# Designing a nanobody against a phage tail assembly chaperone

How does a binder grip a surface that mixes charged, polar and greasy groups? The site on this phage tail assembly chaperone protein from Cohaesibacter spreads arginine, lysine, aspartate and amide side chains among alanines and a leucine, on helices and loops. Covering nonpolar surface is generally rewarding, but any polar group buried along with it needs a partner to replace the water it loses.

The binder is a nanobody (VHH) of 115 residues. All the structures here are computer models, and every effect on binding is predicted from them, not measured.

Target sequence: MTLHDKLLRVANSYSEIVSRRLSAVSRQFFNDGQKLLAIEHGATLTCIRYEQAMRDFALNWPEGSEWPSDVDWPSDVPRQSVAKEPA

Starting nanobody: QVQLQESGGGLVQAGGSLRLSCAASGSVSDIYSLTWYRQAPGKQREWVATMFRDGEAAYASSVEGRFTLSRDNAKNTVYLQMNSLKPEDTAVYYCNLWDDDGDYWGQGTQVTVSS

Predicted complex (target, then binder):
Amino acid sequence: MTLHDKLLRVANSYSEIVSRRLSAVSRQFFNDGQKLLAIEHGATLTCIRYEQAMRDFALNWPEGSEWPSDVDWPSDVPRQSVAKEPA
Amino acid sequence: QVQLQESGGGLVQAGGSLRLSCAASGSVSDIYSLTWYRQAPGKQREWVATMFRDGEAAYASSVEGRFTLSRDNAKNTVYLQMNSLKPEDTAVYYCNLWDDDGDYWGQGTQVTVSS
């Protein structure tokens, strides 16, 4: 998966969890409602911006919600060990 | 609500240039970013370019290096400078704003590039 594929995977998961349009998620995390739309069309980010975005998603991830299993959690954000509990 | 109005389309020879405008008006607090799409006869609408709030821009690979976005904040207008035009660029060009309440589209402006 490319960096952009990983970012879109996380952003779309967040959009579904919080039930907000992707434009609203884009505005929340990029201060620009068009950013995620452009990324879907193939726009690029710098590695620094990609890392900042992933960090922001992780820091704002809804409690009790599962992070996409095919995308690594950002290494510089403490991981909550309670994100998944055994039944 | 937001109203978007495109202008600047027309007929031009291959290799020529045109500048499209997308002027925004209405009850917008801030129009920061806009997207250009185009649709040729018999084809799906395709993304062309996006102007971002921070002044950066992104372009589809088919137009990168030939098309340039710019913005006049005082007029709430985004410009698409199209250079080195090819017959393949012939299409109706639309500007678009994705908002939380929905999408806003202009009426479109025809660009025709003859060989």

Numbering runs sequentially along each chain and follows no antibody convention. Target residues are labelled as such; all others belong to the nanobody. Each trial is compared with the parent, meaning the best design so far.

In the starting model, Ser33 of CDR1 hydrogen-bonds to target Asp32, while framework Tyr37 and Trp47 meet target His41. In CDR2, Thr50 and Phe52 cover target Ala38, and Arg53 lies against target Asn31 and Asp32. In CDR3, Trp98 rests on target Leu22, Ser23 and Leu37, Asp99 and Asp100 form salt bridges with target Arg27, and Asp103 forms one with target Arg21.

## Trial 1: p.Asp54Pro and p.Glu56Asp

These two CDR2 substitutions are strongly disfavored by the calculation. Neither original residue touches the target steadily, yet the variant cannot be placed with confidence. Proline restricts the backbone and might distort the loop, though the paired changes leave the cause open.

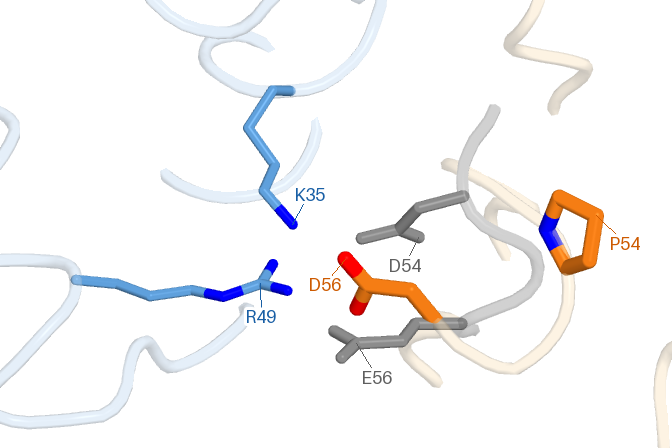
The p.Asp54Pro and p.Glu56Asp variant is overlaid on the parent's pose near target Lys35 and Arg49, with old side chains gray, new ones orange and target residues blue. Throughout, dashed lines are the polar contacts of just the one model drawn; the text counts only contacts that most of the models share.

## Trial 2: p.Tyr32Phe

Predicted affinity is higher with p.Tyr32Phe, which removes a hydroxyl from CDR1. Neither ring makes lasting contact with the target, so the effect is presumably indirect. Thr35 gains a hydrogen bond to target Gln34, and Asn96 gains a backbone hydrogen bond to the same residue. Meanwhile, backbone bonds from Trp98 to target Gln34 and from Asp99 to target Ser23 disappear, as does the Asp103 salt bridge. This variant becomes the parent.

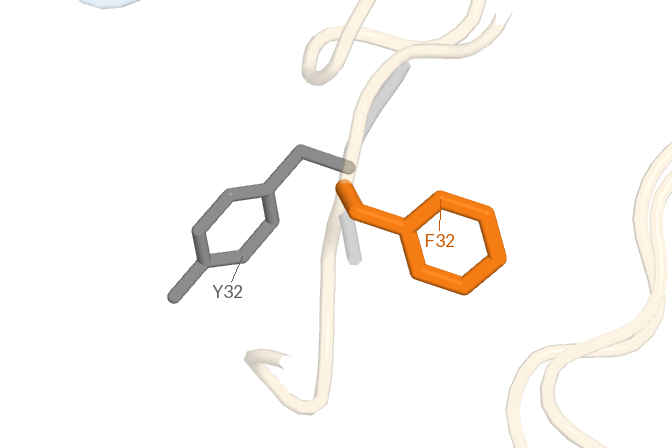
The p.Tyr32Phe substitution is shown, with no target residue near enough to draw.

## Trial 3: p.Phe52Ser and p.Gly102Glu

Together, p.Phe52Ser and p.Gly102Glu give a much lower predicted affinity. In the parent, the Phe52 ring spans target Asp32, Lys35 and Ala38, whereas Gly102 in CDR3 only grazes target Arg21. No reliable pose emerges for the variant. Serine could hardly replace the ring's broad surface, but losing a flexible glycine may also matter.

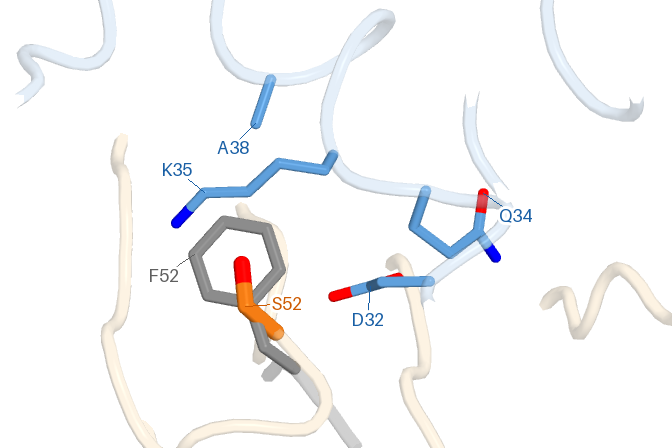
The p.Phe52Ser substitution appears beside target Asp32, Gln34, Lys35 and Ala38.

## Trial 4: p.Thr50Glu and p.Asp101Asn

The calculation heavily disfavors p.Thr50Glu with p.Asp101Asn. Thr50 sits against target Ala38, and Asp101 in CDR3 just brushes target Arg21; after the change, the binding geometry is uncertain. A long, charged glutamate seems a poor match for an alanine methyl group, although its effect is not isolated.

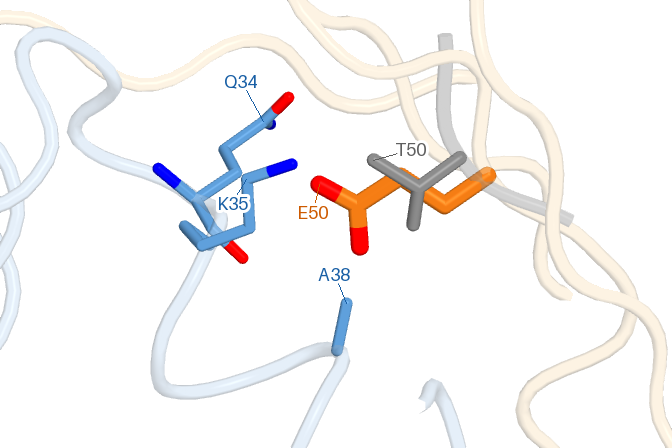
The p.Thr50Glu substitution is drawn with target Gln34, Lys35 and Ala38.

## Trial 5: p.Thr50Leu and p.Asp99Asn

Combining p.Thr50Leu with p.Asp99Asn makes predicted affinity far lower. Again the model settles on no dependable pose. Leucine is nonpolar but may crowd target Ala38. Asparagine removes the charge with which Asp99, also backbone-bonded to target Arg21, pairs with target Arg27. Either change could be responsible.

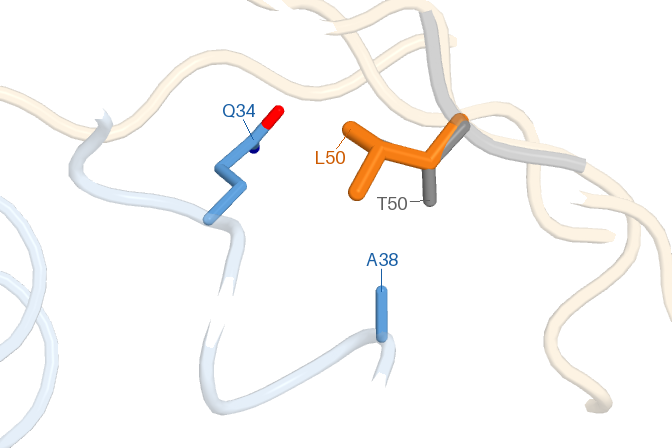
The p.Thr50Leu substitution is shown next to target Gln34 and Ala38.

## Trial 6: p.Arg53Tyr

This CDR2 substitution is disfavored by the calculation. Arg53 hydrogen-bonds to both the side chain and the backbone of target Asn31, and packs against that residue and target Asp32. Tyrosine keeps only the packing and backbone hydrogen bond with target Asp32. A rigid ring apparently cannot reproduce arginine's flexible reach and multiple donors.

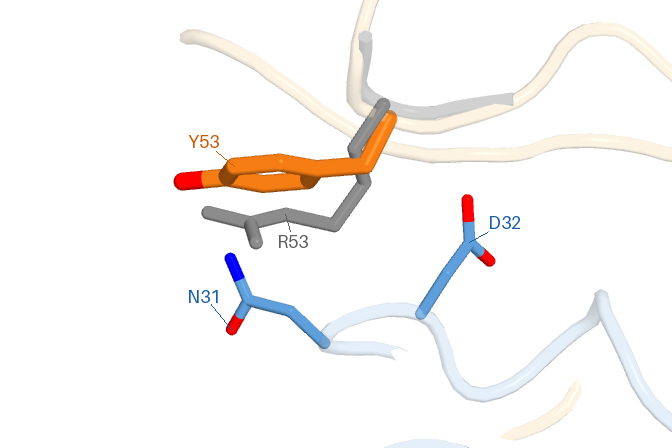
The p.Arg53Tyr substitution faces target Asn31 and Asp32.

## Trial 7: p.Asn96Thr

With p.Asn96Thr, at the base of CDR3, predicted affinity is lower. The backbone hydrogen bond to target Gln34 gives way to a marginal contact, and the return of the Asp103 salt bridge to target Arg21 does not compensate. Threonine branches close to the main chain, which may disturb the local geometry.

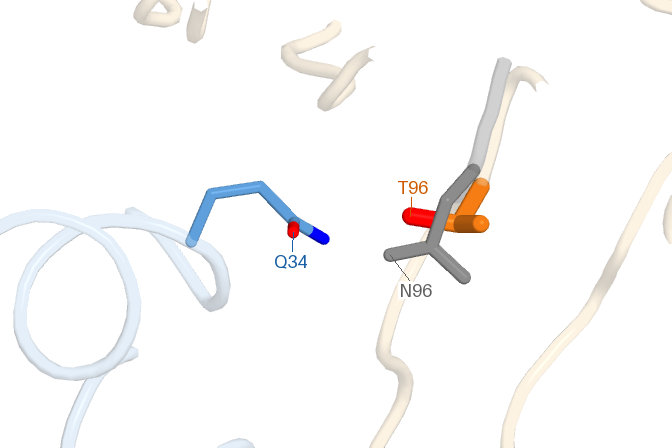
The p.Asn96Thr substitution is seen with target Gln34.

## Trial 8: p.Arg53His

The calculation disfavors p.Arg53His. Histidine preserves most of arginine's contacts and adds a hydrogen bond to target Asp32. However, it loses the bond to the side chain of target Asn31, and Thr50 slips off target Ala38. Both rings tried here miss that side-chain bond, suggesting that arginine's length and donors are useful. Its positive charge may also suit the neighboring target aspartate.

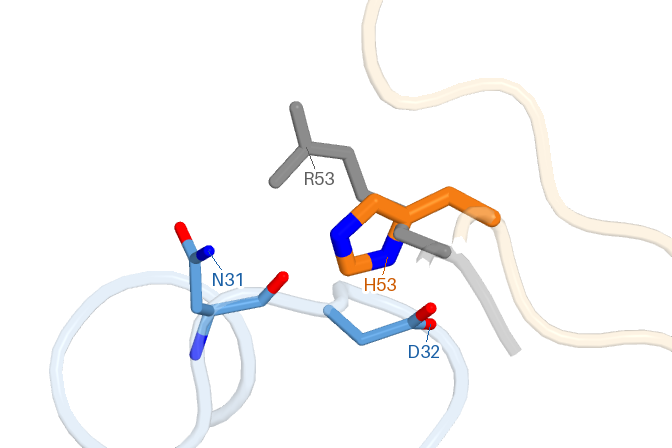
The p.Arg53His substitution is displayed beside target Asn31 and Asp32.

## Trial 9: p.Thr50Ile

On its own, p.Thr50Ile gives a far lower predicted affinity. The parent's contact with target Ala38 is replaced by no trustworthy arrangement at all. Isoleucine retains threonine's branching but swaps the hydroxyl for an ethyl group. The likely lesson is that this position has little spare room, needs the hydroxyl, or both.

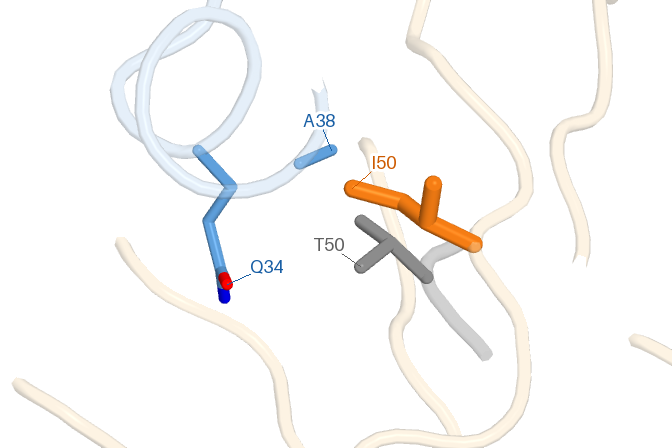
The p.Thr50Ile substitution is pictured with target Gln34 and Ala38.

## Trial 10: p.Leu97His and p.Trp98Val

This CDR3 pair is strongly favored by the calculation. Position 97 only skims target Gln34, before and after. At position 98, tryptophan lies on target Ser23 and Leu37, while valine lies on target Gln34 and Leu37. A compact nonpolar group may seat the loop more comfortably, but neither substitution is tested alone.

There are apparent costs. Asp99 loses its salt bridge, and Arg53 gives up its packing and side-chain hydrogen bond with target Asn31 while approaching the like-charged target Arg27. The contacts thus explain the large gain poorly. Both substitutions enter the parent.

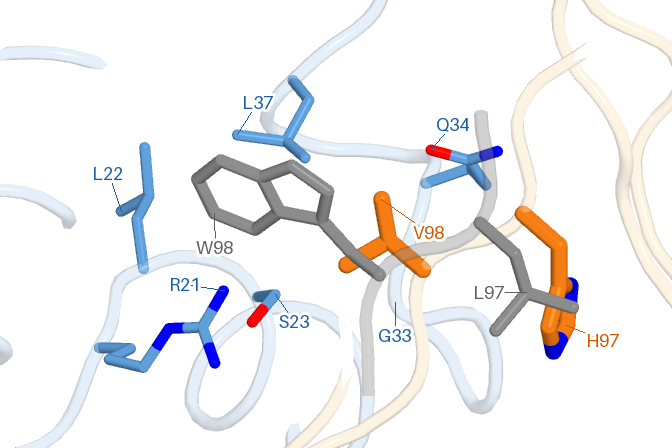
The p.Trp98Val and p.Leu97His substitutions are shown among target Arg21, Leu22, Ser23, Gly33, Gln34 and Leu37.

## Trial 11: p.Val98Lys and p.Asp99Gln

Predicted affinity is lower for p.Val98Lys with p.Asp99Gln. Lysine still reaches target Leu37, but trades packing on target Gln34 for a backbone hydrogen bond. Gln99 makes a backbone bond to target Arg21, where aspartate only brushed target Ser23 and Arg27. Asn96 loses its backbone bond to target Gln34. Both changes make CDR3 more positive, which plausibly suits the nearby target arginines less well.

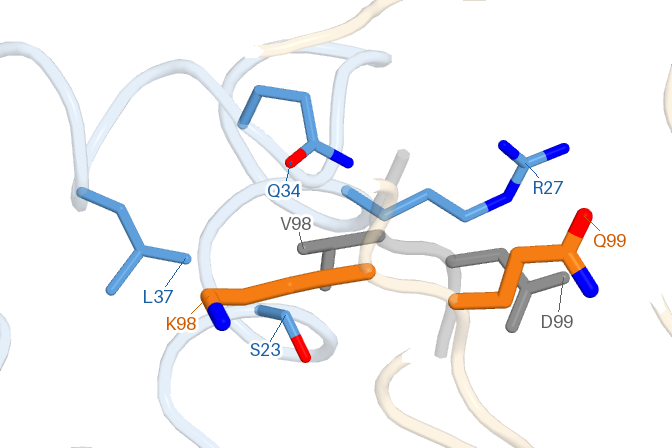
The p.Val98Lys and p.Asp99Gln substitutions appear with target Ser23, Arg27, Gln34 and Leu37.

## Trial 12: p.Thr50Lys and p.Phe52Glu

These substitutions are sharply disfavored by the calculation. Both original side chains cover target Ala38, with Phe52 extending to target Asp32 and Lys35, and the variant has no convincing pose. Glutamate could in principle pair with that lysine, but burying two charges over an alanine is probably costly.

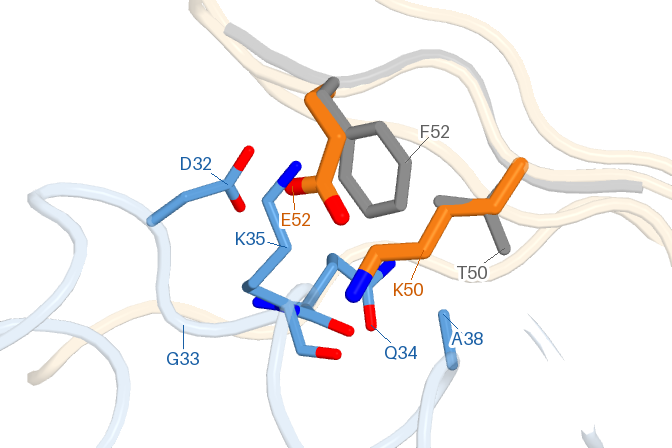
The p.Phe52Glu and p.Thr50Lys variant is superimposed on the parent's pose beside target Asp32, Gly33, Gln34, Lys35 and Ala38.

## Trial 13: p.Asp99Glu

Predicted affinity is essentially unchanged by p.Asp99Glu. Like aspartate, the longer acid only grazes target Ser23 and Arg27, and it now brushes target Arg21 too. Val98 adds packing on target Ser23 and Gly33, and Asp100 gains a salt bridge to target Arg27, without a net benefit. The parent keeps Asp99.

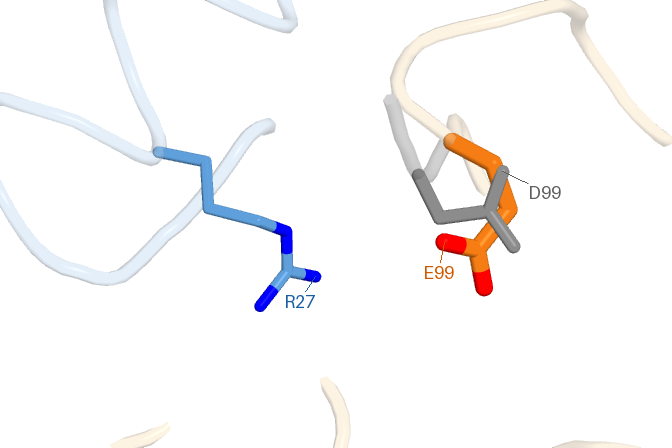
The p.Asp99Glu substitution is drawn near target Arg27.

## Trial 14: p.His97Tyr and p.Asp103Gly

The calculation favors p.His97Tyr with p.Asp103Gly. Tyrosine touches target Gln34 as lightly as histidine does, and glycine drops a faint contact with target Arg21. The clearer changes lie elsewhere: Thr50 now packs on target Gln34, and Arg53 recovers its hydrogen bond and packing with target Asn31, no longer close to target Arg27. The pair may act by adjusting how the nanobody sits. Both are carried into the new parent.

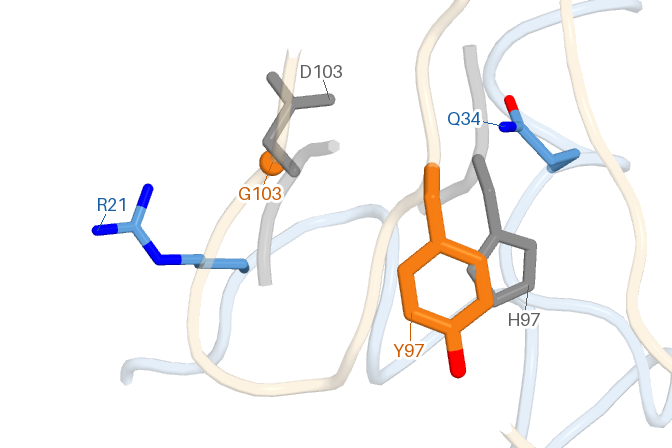
The p.His97Tyr and p.Asp103Gly substitutions are shown with target Arg21 and Gln34.

## Trial 15: p.Leu34Phe and p.Asp100Gly

Pairing p.Leu34Phe with p.Asp100Gly lowers predicted affinity. Position 34 in CDR1 remains marginal to the interface. Asp100 packs on target Ala24 and forms a salt bridge with target Arg27, whereas glycine offers only a backbone bond to target Ser23. Asp99 loses its own backbone bond to that serine, Val98 leaves target Leu37, and Arg53 stops packing on target Asn31. The missing charge pair is a plausible cause, though the phenylalanine may contribute.

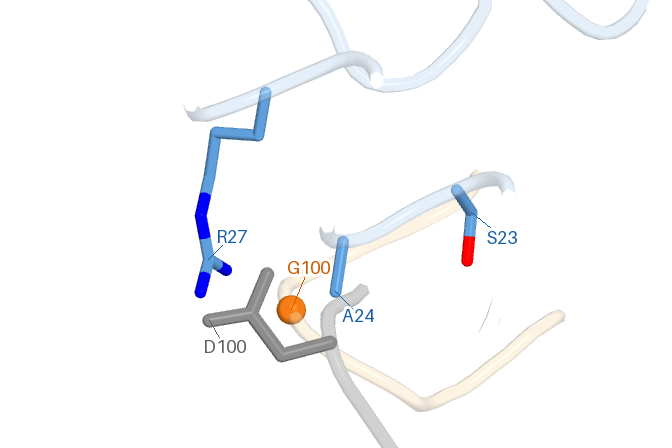
The p.Asp100Gly substitution sits by target Ser23, Ala24 and Arg27.

## Trial 16: p.Phe52Trp

A much lower predicted affinity follows from p.Phe52Trp. The larger ring keeps target Lys35 and Ala38, but leaves target Asp32 and reaches target Ala43 and Leu45. Thr50 loses its packing on target Gln34, and Arg53 loses a hydrogen bond to target Asn31. The extra bulk appears to displace its neighbors, so a wider footprint need not mean a better fit.

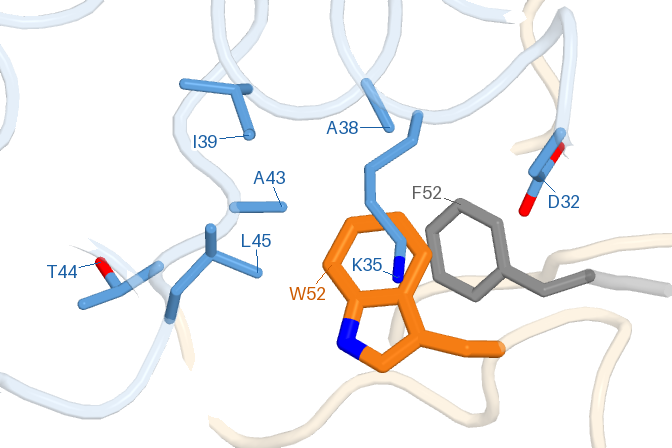
The p.Phe52Trp substitution is surrounded by target Asp32, Lys35, Ala38, Ile39, Ala43, Thr44 and Leu45.

## Trial 17: p.Ser33Pro and p.Asp99Val

The calculation strongly disfavors p.Ser33Pro with p.Asp99Val. In the parent, Ser33 hydrogen-bonds to target Asp32 and rests on target Gln34, while Asp99 makes a backbone bond to target Ser23. The variant's placement is unresolved. Proline has neither a hydroxyl nor a backbone NH to donate, and valine removes a charge near the target's arginines; their shares cannot be separated.

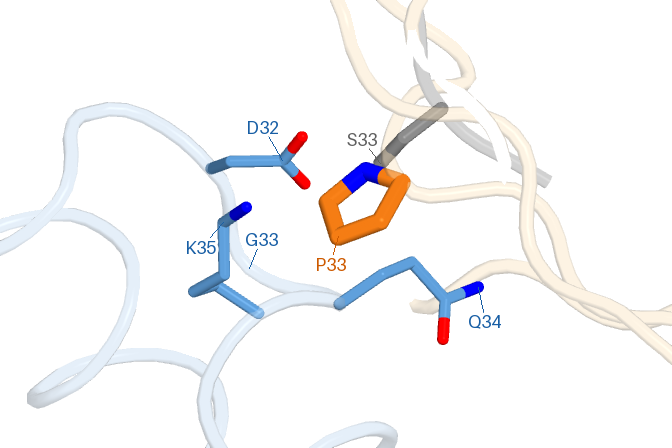
The p.Ser33Pro substitution is shown with the variant laid over the parent's pose, near target Asp32, Gly33, Gln34 and Lys35.

## Trial 18: p.Leu34Ile and p.Tyr97Asp

For p.Leu34Ile with p.Tyr97Asp, predicted affinity is far lower. Both positions make only glancing contact with target Gln34, before and after. Yet Tyr37 loses packing on target His41, Asn96 loses a hydrogen bond to target Gln34, and Asp100 no longer rests on target Ala24. Such scattered losses suggest that one or both residues support the shape of the binding surface.

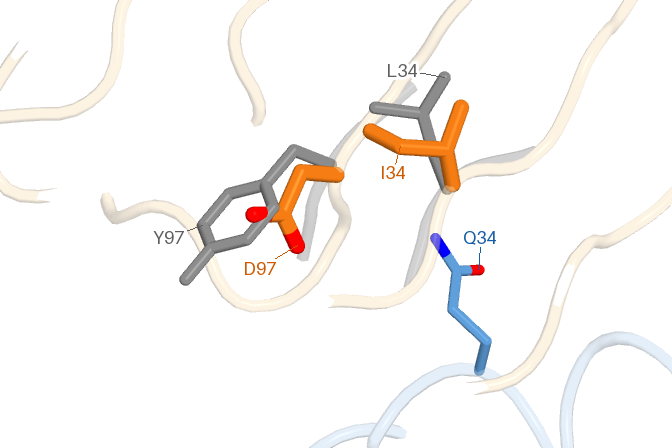
The p.Leu34Ile and p.Tyr97Asp substitutions are drawn with target Gln34.

## The resulting design

The best design comes from trial 14 and carries p.Tyr32Phe, p.Leu97Tyr, p.Trp98Val and p.Asp103Gly. Its predicted affinity is far higher than that of the starting nanobody, and its interface is modelled with confidence.

Final nanobody: QVQLQESGGGLVQAGGSLRLSCAASGSVSDIFSLTWYRQAPGKQREWVATMFRDGEAAYASSVEGRFTLSRDNAKNTVYLQMNSLKPEDTAVYYCNYVDDDGGYWGQGTQVTVSS

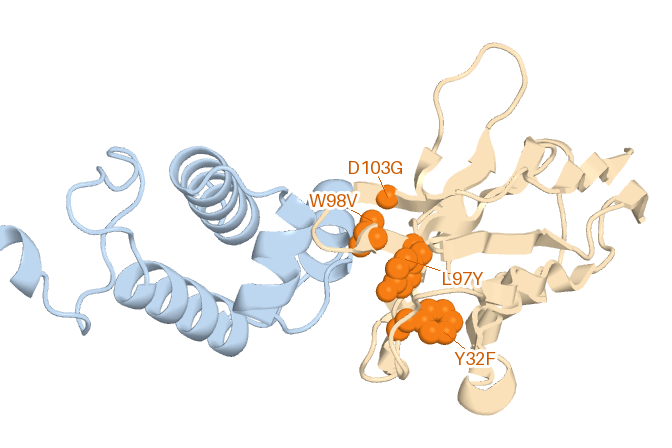
The whole final complex shows the target in pale blue and the nanobody in pale orange, with side chains that differ from the start as orange spheres.

## What this target asks of a binder

The predictions favor a close fit around target Gln34 and Ala38. Thr35 and Asn96 hydrogen-bond to the glutamine, while Ser33, Thr50 and Val98 pack against it. Over the alanine, the preferred pairing is a small threonine at position 50 and a phenylalanine at 52. At position 98, a compact nonpolar side chain appears to suit target Leu37, although valine arrives together with a change at 97.

Around this center, the models favor complementary polar groups: Ser33 for target Asp32, the long donor Arg53 for target Asn31, and acidic Asp100 for target Arg27. Position 99 accepts either acid. Framework Tyr37 and Trp47 cover target His41, but remain untested. Phe32, Tyr97 and Gly103 make little direct contact, so any benefit from them is probably indirect.

The calculations argue against added bulk at positions 50 and 52, tyrosine or histidine at 53, and threonine at 96. With less certainty, because the changes come in pairs, they also discourage charges over target Ala38, proline at 33 or 54, aspartate at 97, and removing the acids at 99 and 100.